Researcher: The site on this Burkholderia DUF6566 domain-containing protein mixes oily side chains with charged ones, mostly on loops and helices. How does a nanobody cover such a surface without stranding charges away from water?

The target sequence is: MHERIECHFDEFDGCEIIVESVQPAPGSTWMANVRVRKDGVESPRRYDFDTEYETSEEAKRAGFEIGRAIVRDINR

The starting nanobody is: QLQLVESGGGLVQAGGSMRLSCAASGSISFYIMGWHRQAPGKQRELVAAILLSATKHDDSVKGRFTISRDNTKNTVYLQMNSLKVEDTAVYYCAREGVFPGRKTYWGQGTQVTVSS

Structure prediction before any mutation:
Amino acid sequence: MHERIECHFDEFDGCEIIVESVQPAPGSTWMANVRVRKDGVESPRRYDFDTEYETSEEAKRAGFEIGRAIVRDINR
Amino acid sequence: QLQLVESGGGLVQAGGSMRLSCAASGSISFYIMGWHRQAPGKQRELVAAILLSATKHDDSVKGRFTISRDNTKNTVYLQMNSLKVEDTAVYYCAREGVFPGRKTYWGQGTQVTVSS
């Protein structure tokens, strides 16, 4: 089993965004798992979208776009 | 105040296809939008969700149902293929509350009935 997971962190508008770029098997596409934390509260895991990306970098960028959208909803 | 109006439901034979639409009275671009369904005597369940270009589908509908959206029309779609009698339910469009205490906005629902 050769799953690859790359973790990325950023802060946006008072929230932490956590992105995991996940390749389930060698040669497969990548997925982006996104979590947002504010004041010790983490977003529900239903933000593990099914969308696939060709590269880890694409998954990372998509993940942070998703995270920023979630933060904007939280802070409205 | 946001309003969501579903359309496209009705009666369809098993194995058939149907497309639901959800028109929003305001922008949906940066919100999680979802389709839920509630069969008689059952709890309402999430069917699919979309945020930006990212989507998620419940395992029971993967490969058969596809959520999509058109931001220029503030509209979300649910394409339903290979329909089964078990898909019979009222389908609701939602703008999902993300965190505890955030309000979910619901449409009034559209009935989908799949006959064998």

Modeller: We can compare each mutant with the template, the best design so far. Structures and binding outcomes alike are computer predictions, not measurements. Numbering runs sequentially along each chain, with no antibody scheme.

Researcher: Binder Ala49, in CDR2, just grazes target Phe49. Would A49L disrupt binding?

Modeller: No, predicted binding looks undisturbed, and the template stays. Leucine rests against target Tyr47 and Phe49, but the added contact brings no evident benefit.

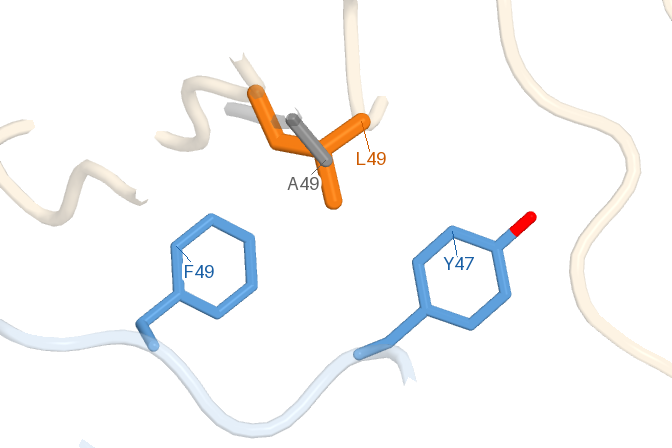
A49L beside target Tyr47 and Phe49, with the old side chain gray, the new one orange and target residues blue. Throughout, dashed lines are the polar contacts of just the one model drawn; only those that persist from model to model count as bonds in the text.

Researcher: In CDR1, Tyr31 leans on target Arg76 and hydrogen-bonds to it. What happens with Y31R?

Modeller: Binding is predicted to stay level, so tyrosine remains. Arginine forms a salt bridge with target Asp73 but sits near Arg76, so attraction and repulsion may cancel.

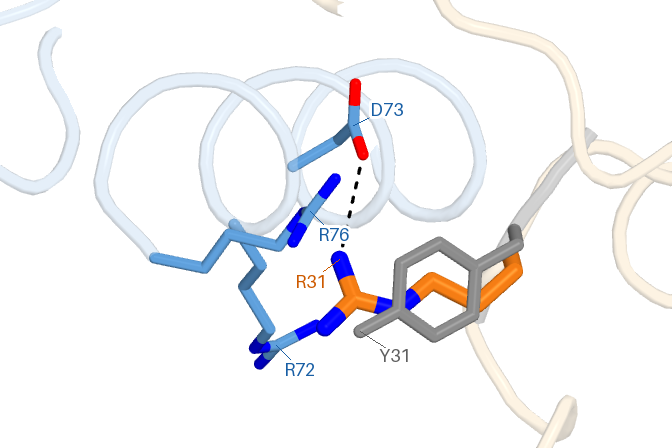
Y31R with target Arg72, Asp73 and Arg76.

Researcher: CDR1's Phe30 only brushes target Ala69 and Arg72. How's binding affected by F30G?

Modeller: Positively, in the prediction, and this becomes the template. Glycine hardly reaches target Ala69, but binder Glu96 gains packing and a hydrogen bond with target Tyr47. Removing an underused ring may let the loops settle differently.

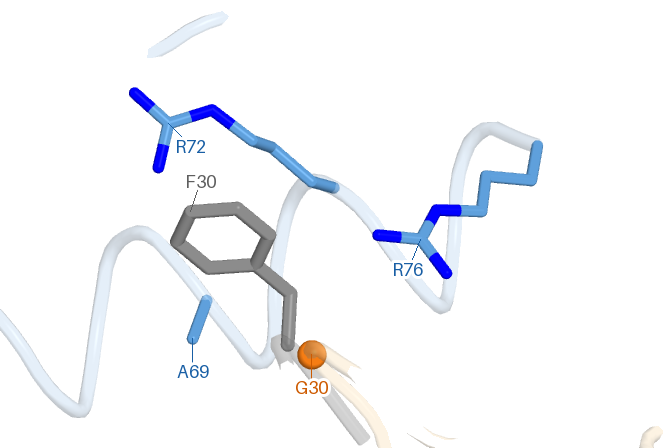
F30G with target Ala69, Arg72 and Arg76.

Researcher: Say what G30T with E96Y does, replacing that glycine near target Ala69 and the CDR3 glutamate on target Tyr47.

Modeller: It loosens the modelled interaction, so neither is kept. Threonine hydrogen-bonds to target Arg76, while the tyrosine finds no stable partner. Losing the glutamate's contacts may matter, though either mutation could be responsible.

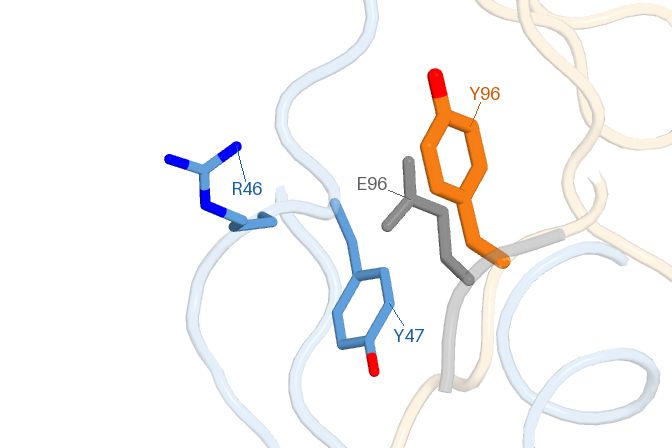
E96Y with target Arg46 and Tyr47.

Researcher: Binder Gly30 skims target Ala69, while binder Tyr31 touches target Asp73 and hydrogen-bonds to Arg76. Would G30L with Y31F disrupt binding?

Modeller: Yes, predicted binding weakens, and the template stands. Leucine adds little contact, and phenylalanine keeps the packing without the hydrogen bond. The cost could come from added bulk, the missing hydroxyl or both.

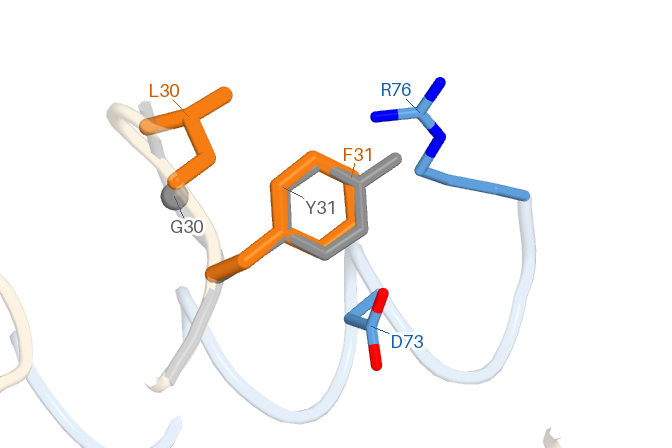
G30L and Y31F with target Asp73 and Arg76.

Researcher: What happens when Y31N alone removes that ring from target Asp73 and Arg76?

Modeller: Expected binding stays level, leaving the template unchanged. Asparagine hydrogen-bonds to target Asp73. Together with Y31R, this suggests the ring is dispensable.

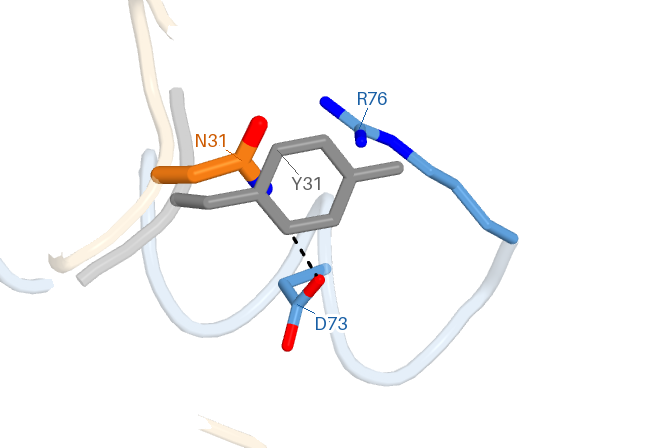
Y31N with target Asp73 and Arg76.

Researcher: CDR2's Thr55 makes backbone hydrogen bonds with target Asp50 and Thr51. How's binding affected by T55V?

Modeller: It isn't, really, in the model, so threonine stays. Valine preserves both bonds, presumably because they depend on the main chain.

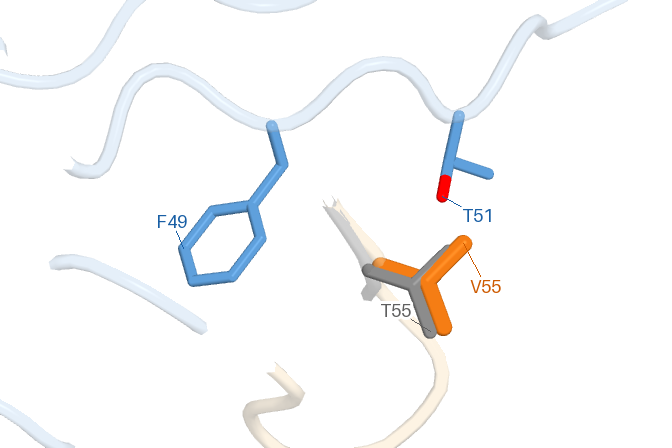
T55V with target Phe49 and Thr51.

Researcher: CDR2's Ala54 nestles against target Phe49 and Ile66. Say what A54P does to the interaction.

Modeller: It greatly loosens the predicted interaction and is dropped. No reliable bound arrangement emerges, so contacts cannot explain it. Proline's constrained backbone might distort the neighbouring stretch that pairs with the target.

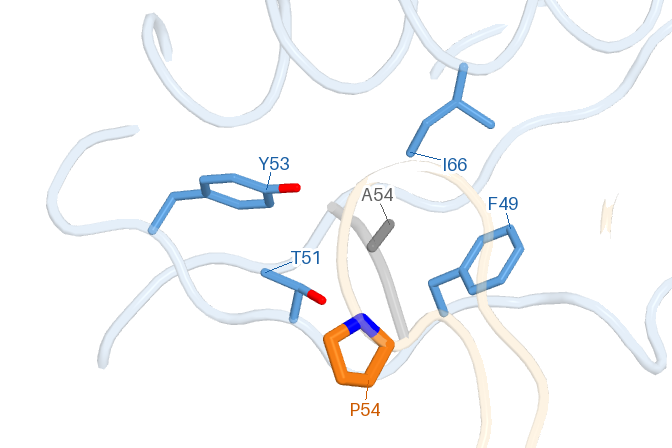
A54P overlaid on the template's pose, with target Phe49, Thr51, Tyr53 and Ile66.

Researcher: CDR1's Ile32 lies against target Tyr47 and Phe49. Would I32L disrupt binding?

Modeller: No, it enhances predicted binding and joins the template. Leucine touches the same rings, while binder Val98 gains target Ile70 and binder Leu51 loses target Ile66. Moving the side chain's branch may ease the fit, though the contacts don't settle it.

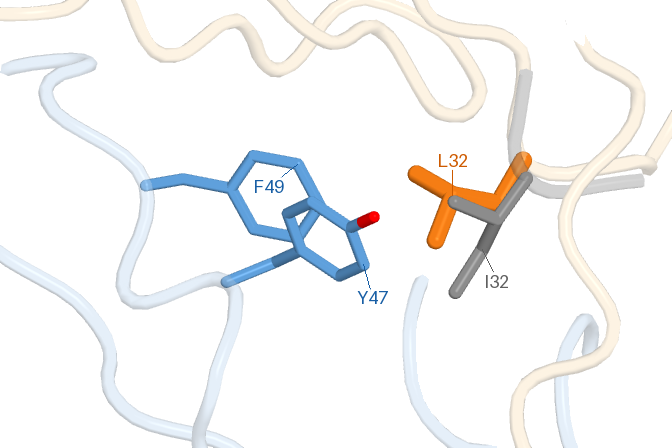
I32L with target Tyr47 and Phe49.

Researcher: In CDR2, Lys56 lies along target Phe49 and Asp50, and the binder's His57 backbone bonds to that aspartate. What happens with K56F plus H57Y?

Modeller: Binding is expected to deteriorate, so both are dropped. Tyrosine keeps the backbone bond, but phenylalanine only skims target Arg46, Asp48, Phe49 and Asp50. Poorer packing is a plausible cause, although neither mutation is isolated.

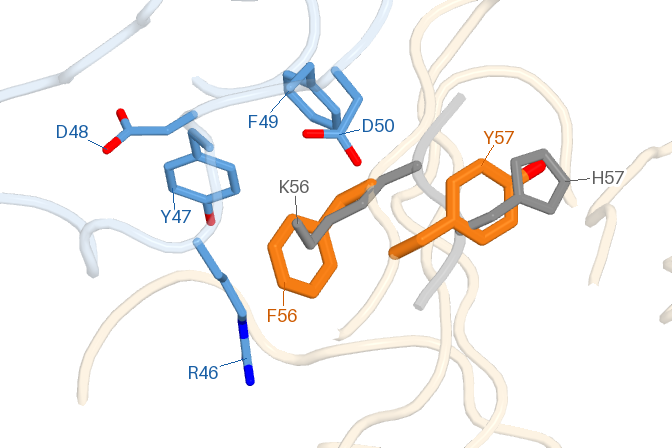
K56F and H57Y with target Arg46 through Asp50.

Researcher: CDR3's Gly97 has only glancing contact with target Arg46. How's binding affected by G97Y?

Modeller: Very negatively, by prediction, so glycine stays. The complex is too uncertain to read contacts from. The loop may need glycine's flexibility or lack room for a ring.

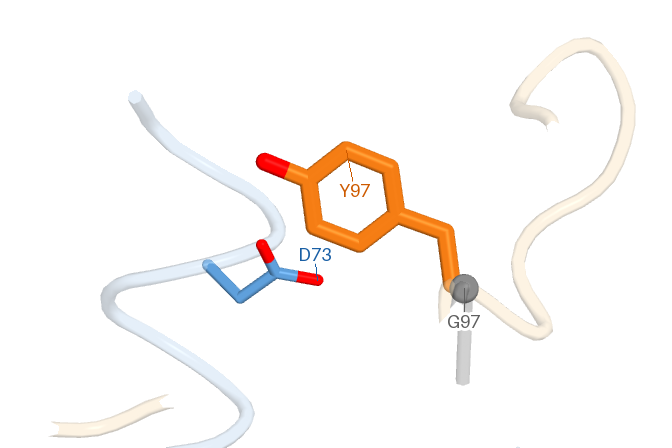
G97Y overlaid on the template's pose, with target Asp73.

Researcher: Binder Gly30 grazes target Ala69, and CDR3's Phe99 sits among target Val36, Lys38, Val41, Glu42, Ser43 and Ile74. Say what G30A with F99P does.

Modeller: It loosens the computed interaction severely, and the template stands. The nanobody has no dependable placement. Losing such a well-surrounded ring is the likelier cause, but the alanine could contribute.

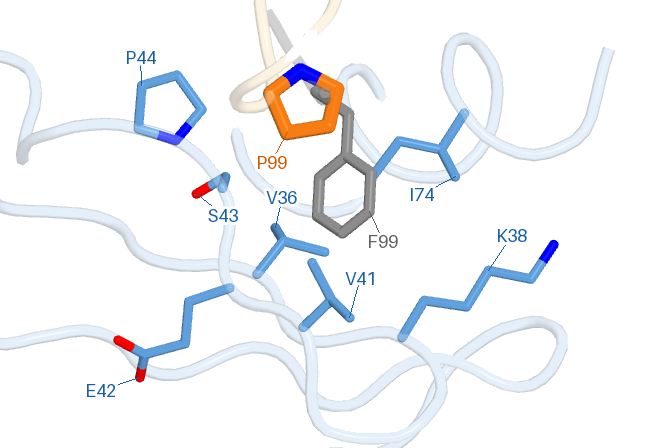
F99P with target Val36, Lys38, Val41 through Pro44, and Ile74.

Researcher: Binder Lys56 touches target Phe49 and Asp50, while CDR3's Arg102 salt-bridges target Asp73 and bonds to its backbone. Would K56I with R102I disrupt binding?

Modeller: No, modelled binding improves, and both enter the template. Binder Ile56 covers target Tyr47, Asp48 and Phe49, and binder Ile102 meets target Ile74. Binder Thr55 gains hydrogen bonds to target Asp50 and Thr51, though framework Lys62 loses its salt bridge to that aspartate. Nonpolar packing may outweigh the lost charge pairs, but neither mutation can be credited alone.

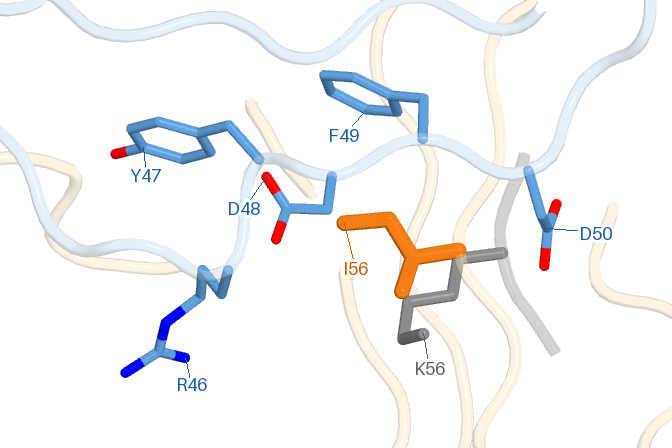
K56I with target Arg46 through Asp50.

Researcher: Binder Leu32 now rests on target Tyr47. What happens with L32Y?

Modeller: Predicted binding stays level, so leucine remains. Tyrosine meets the same target ring, and its extra size seems to add little.

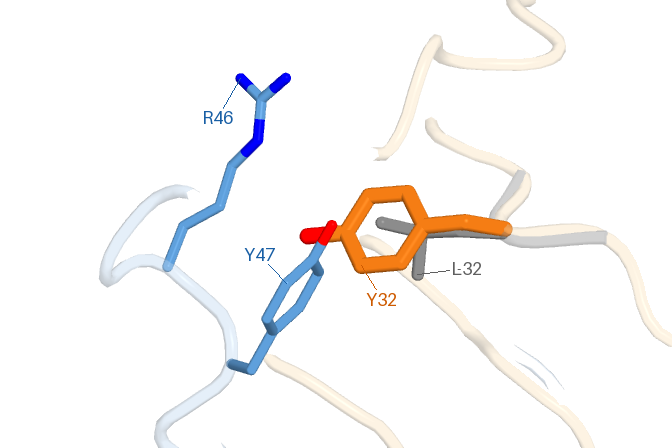
L32Y with target Arg46 and Tyr47.

Researcher: Binder Ala54 still contacts target Phe49 and Ile66. How's binding affected by A54L?

Modeller: Negatively, in the model, so alanine stays. Leucine keeps both partners and reaches target Ala62, but binder Glu96 loses a salt bridge with target Arg46. The bulk may shift the nanobody at a cost elsewhere.

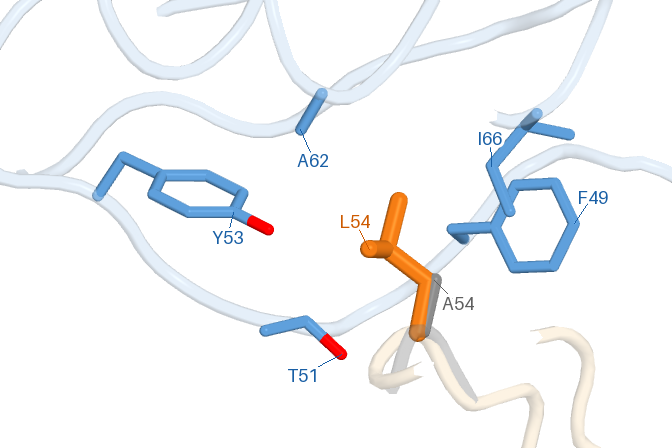
A54L with target Phe49, Thr51, Tyr53, Ala62 and Ile66.

Researcher: Binder His57 hydrogen-bonds to target Asp50 through both backbone and side chain. Say what H57R does.

Modeller: Nothing notable; the predicted interaction holds, and histidine stays. Arginine keeps the backbone bond and forms a salt bridge with that aspartate, apparently an even trade.

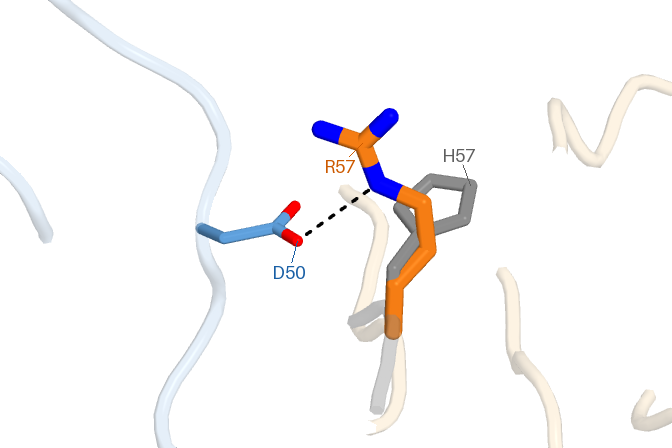
H57R with target Asp50.

Researcher: Which design ranks highest overall?

Modeller: The one carrying F30G, I32L, K56I and R102I. It is predicted to bind far better than the start, with a confidently modelled interface.

Its sequence is: QLQLVESGGGLVQAGGSMRLSCAASGSISGYLMGWHRQAPGKQRELVAAILLSATIHDDSVKGRFTISRDNTKNTVYLQMNSLKVEDTAVYYCAREGVFPGIKTYWGQGTQVTVSS

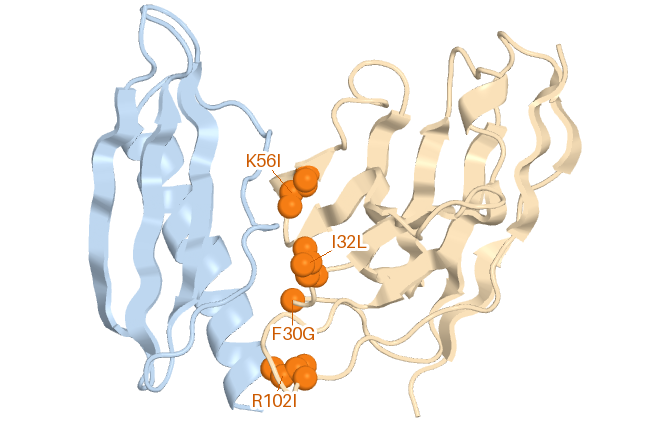
The whole final complex, with the target pale blue, the binder pale orange and side chains that differ from the start as orange spheres.

Researcher: What does this target want from a binder?

Modeller: The predictions favor well-fitted nonpolar contact. That means leucine or tyrosine at binder position 32 against target Tyr47, and isoleucines at binder 56 and 102, supported only as a pair, against target Tyr47 through Phe49 and Ile74. Binder Leu51, Leu52 and Val98 cover the helical surface, while binder Phe99 fits its ring between target Val41, Ile74 and their neighbours.

Polar contacts come from the backbone of binder positions 55 and 57 to target Asp50, and from binder Glu96 to target Arg46. Binder positions 31, 49, 55 and 57 allow some side-chain variety.

The predictions also favor keeping the binder small at Gly30, Ala54 and Gly97. They argue against bulk there, proline at 54 and, less certainly, replacing the binder's Glu96 or Phe99.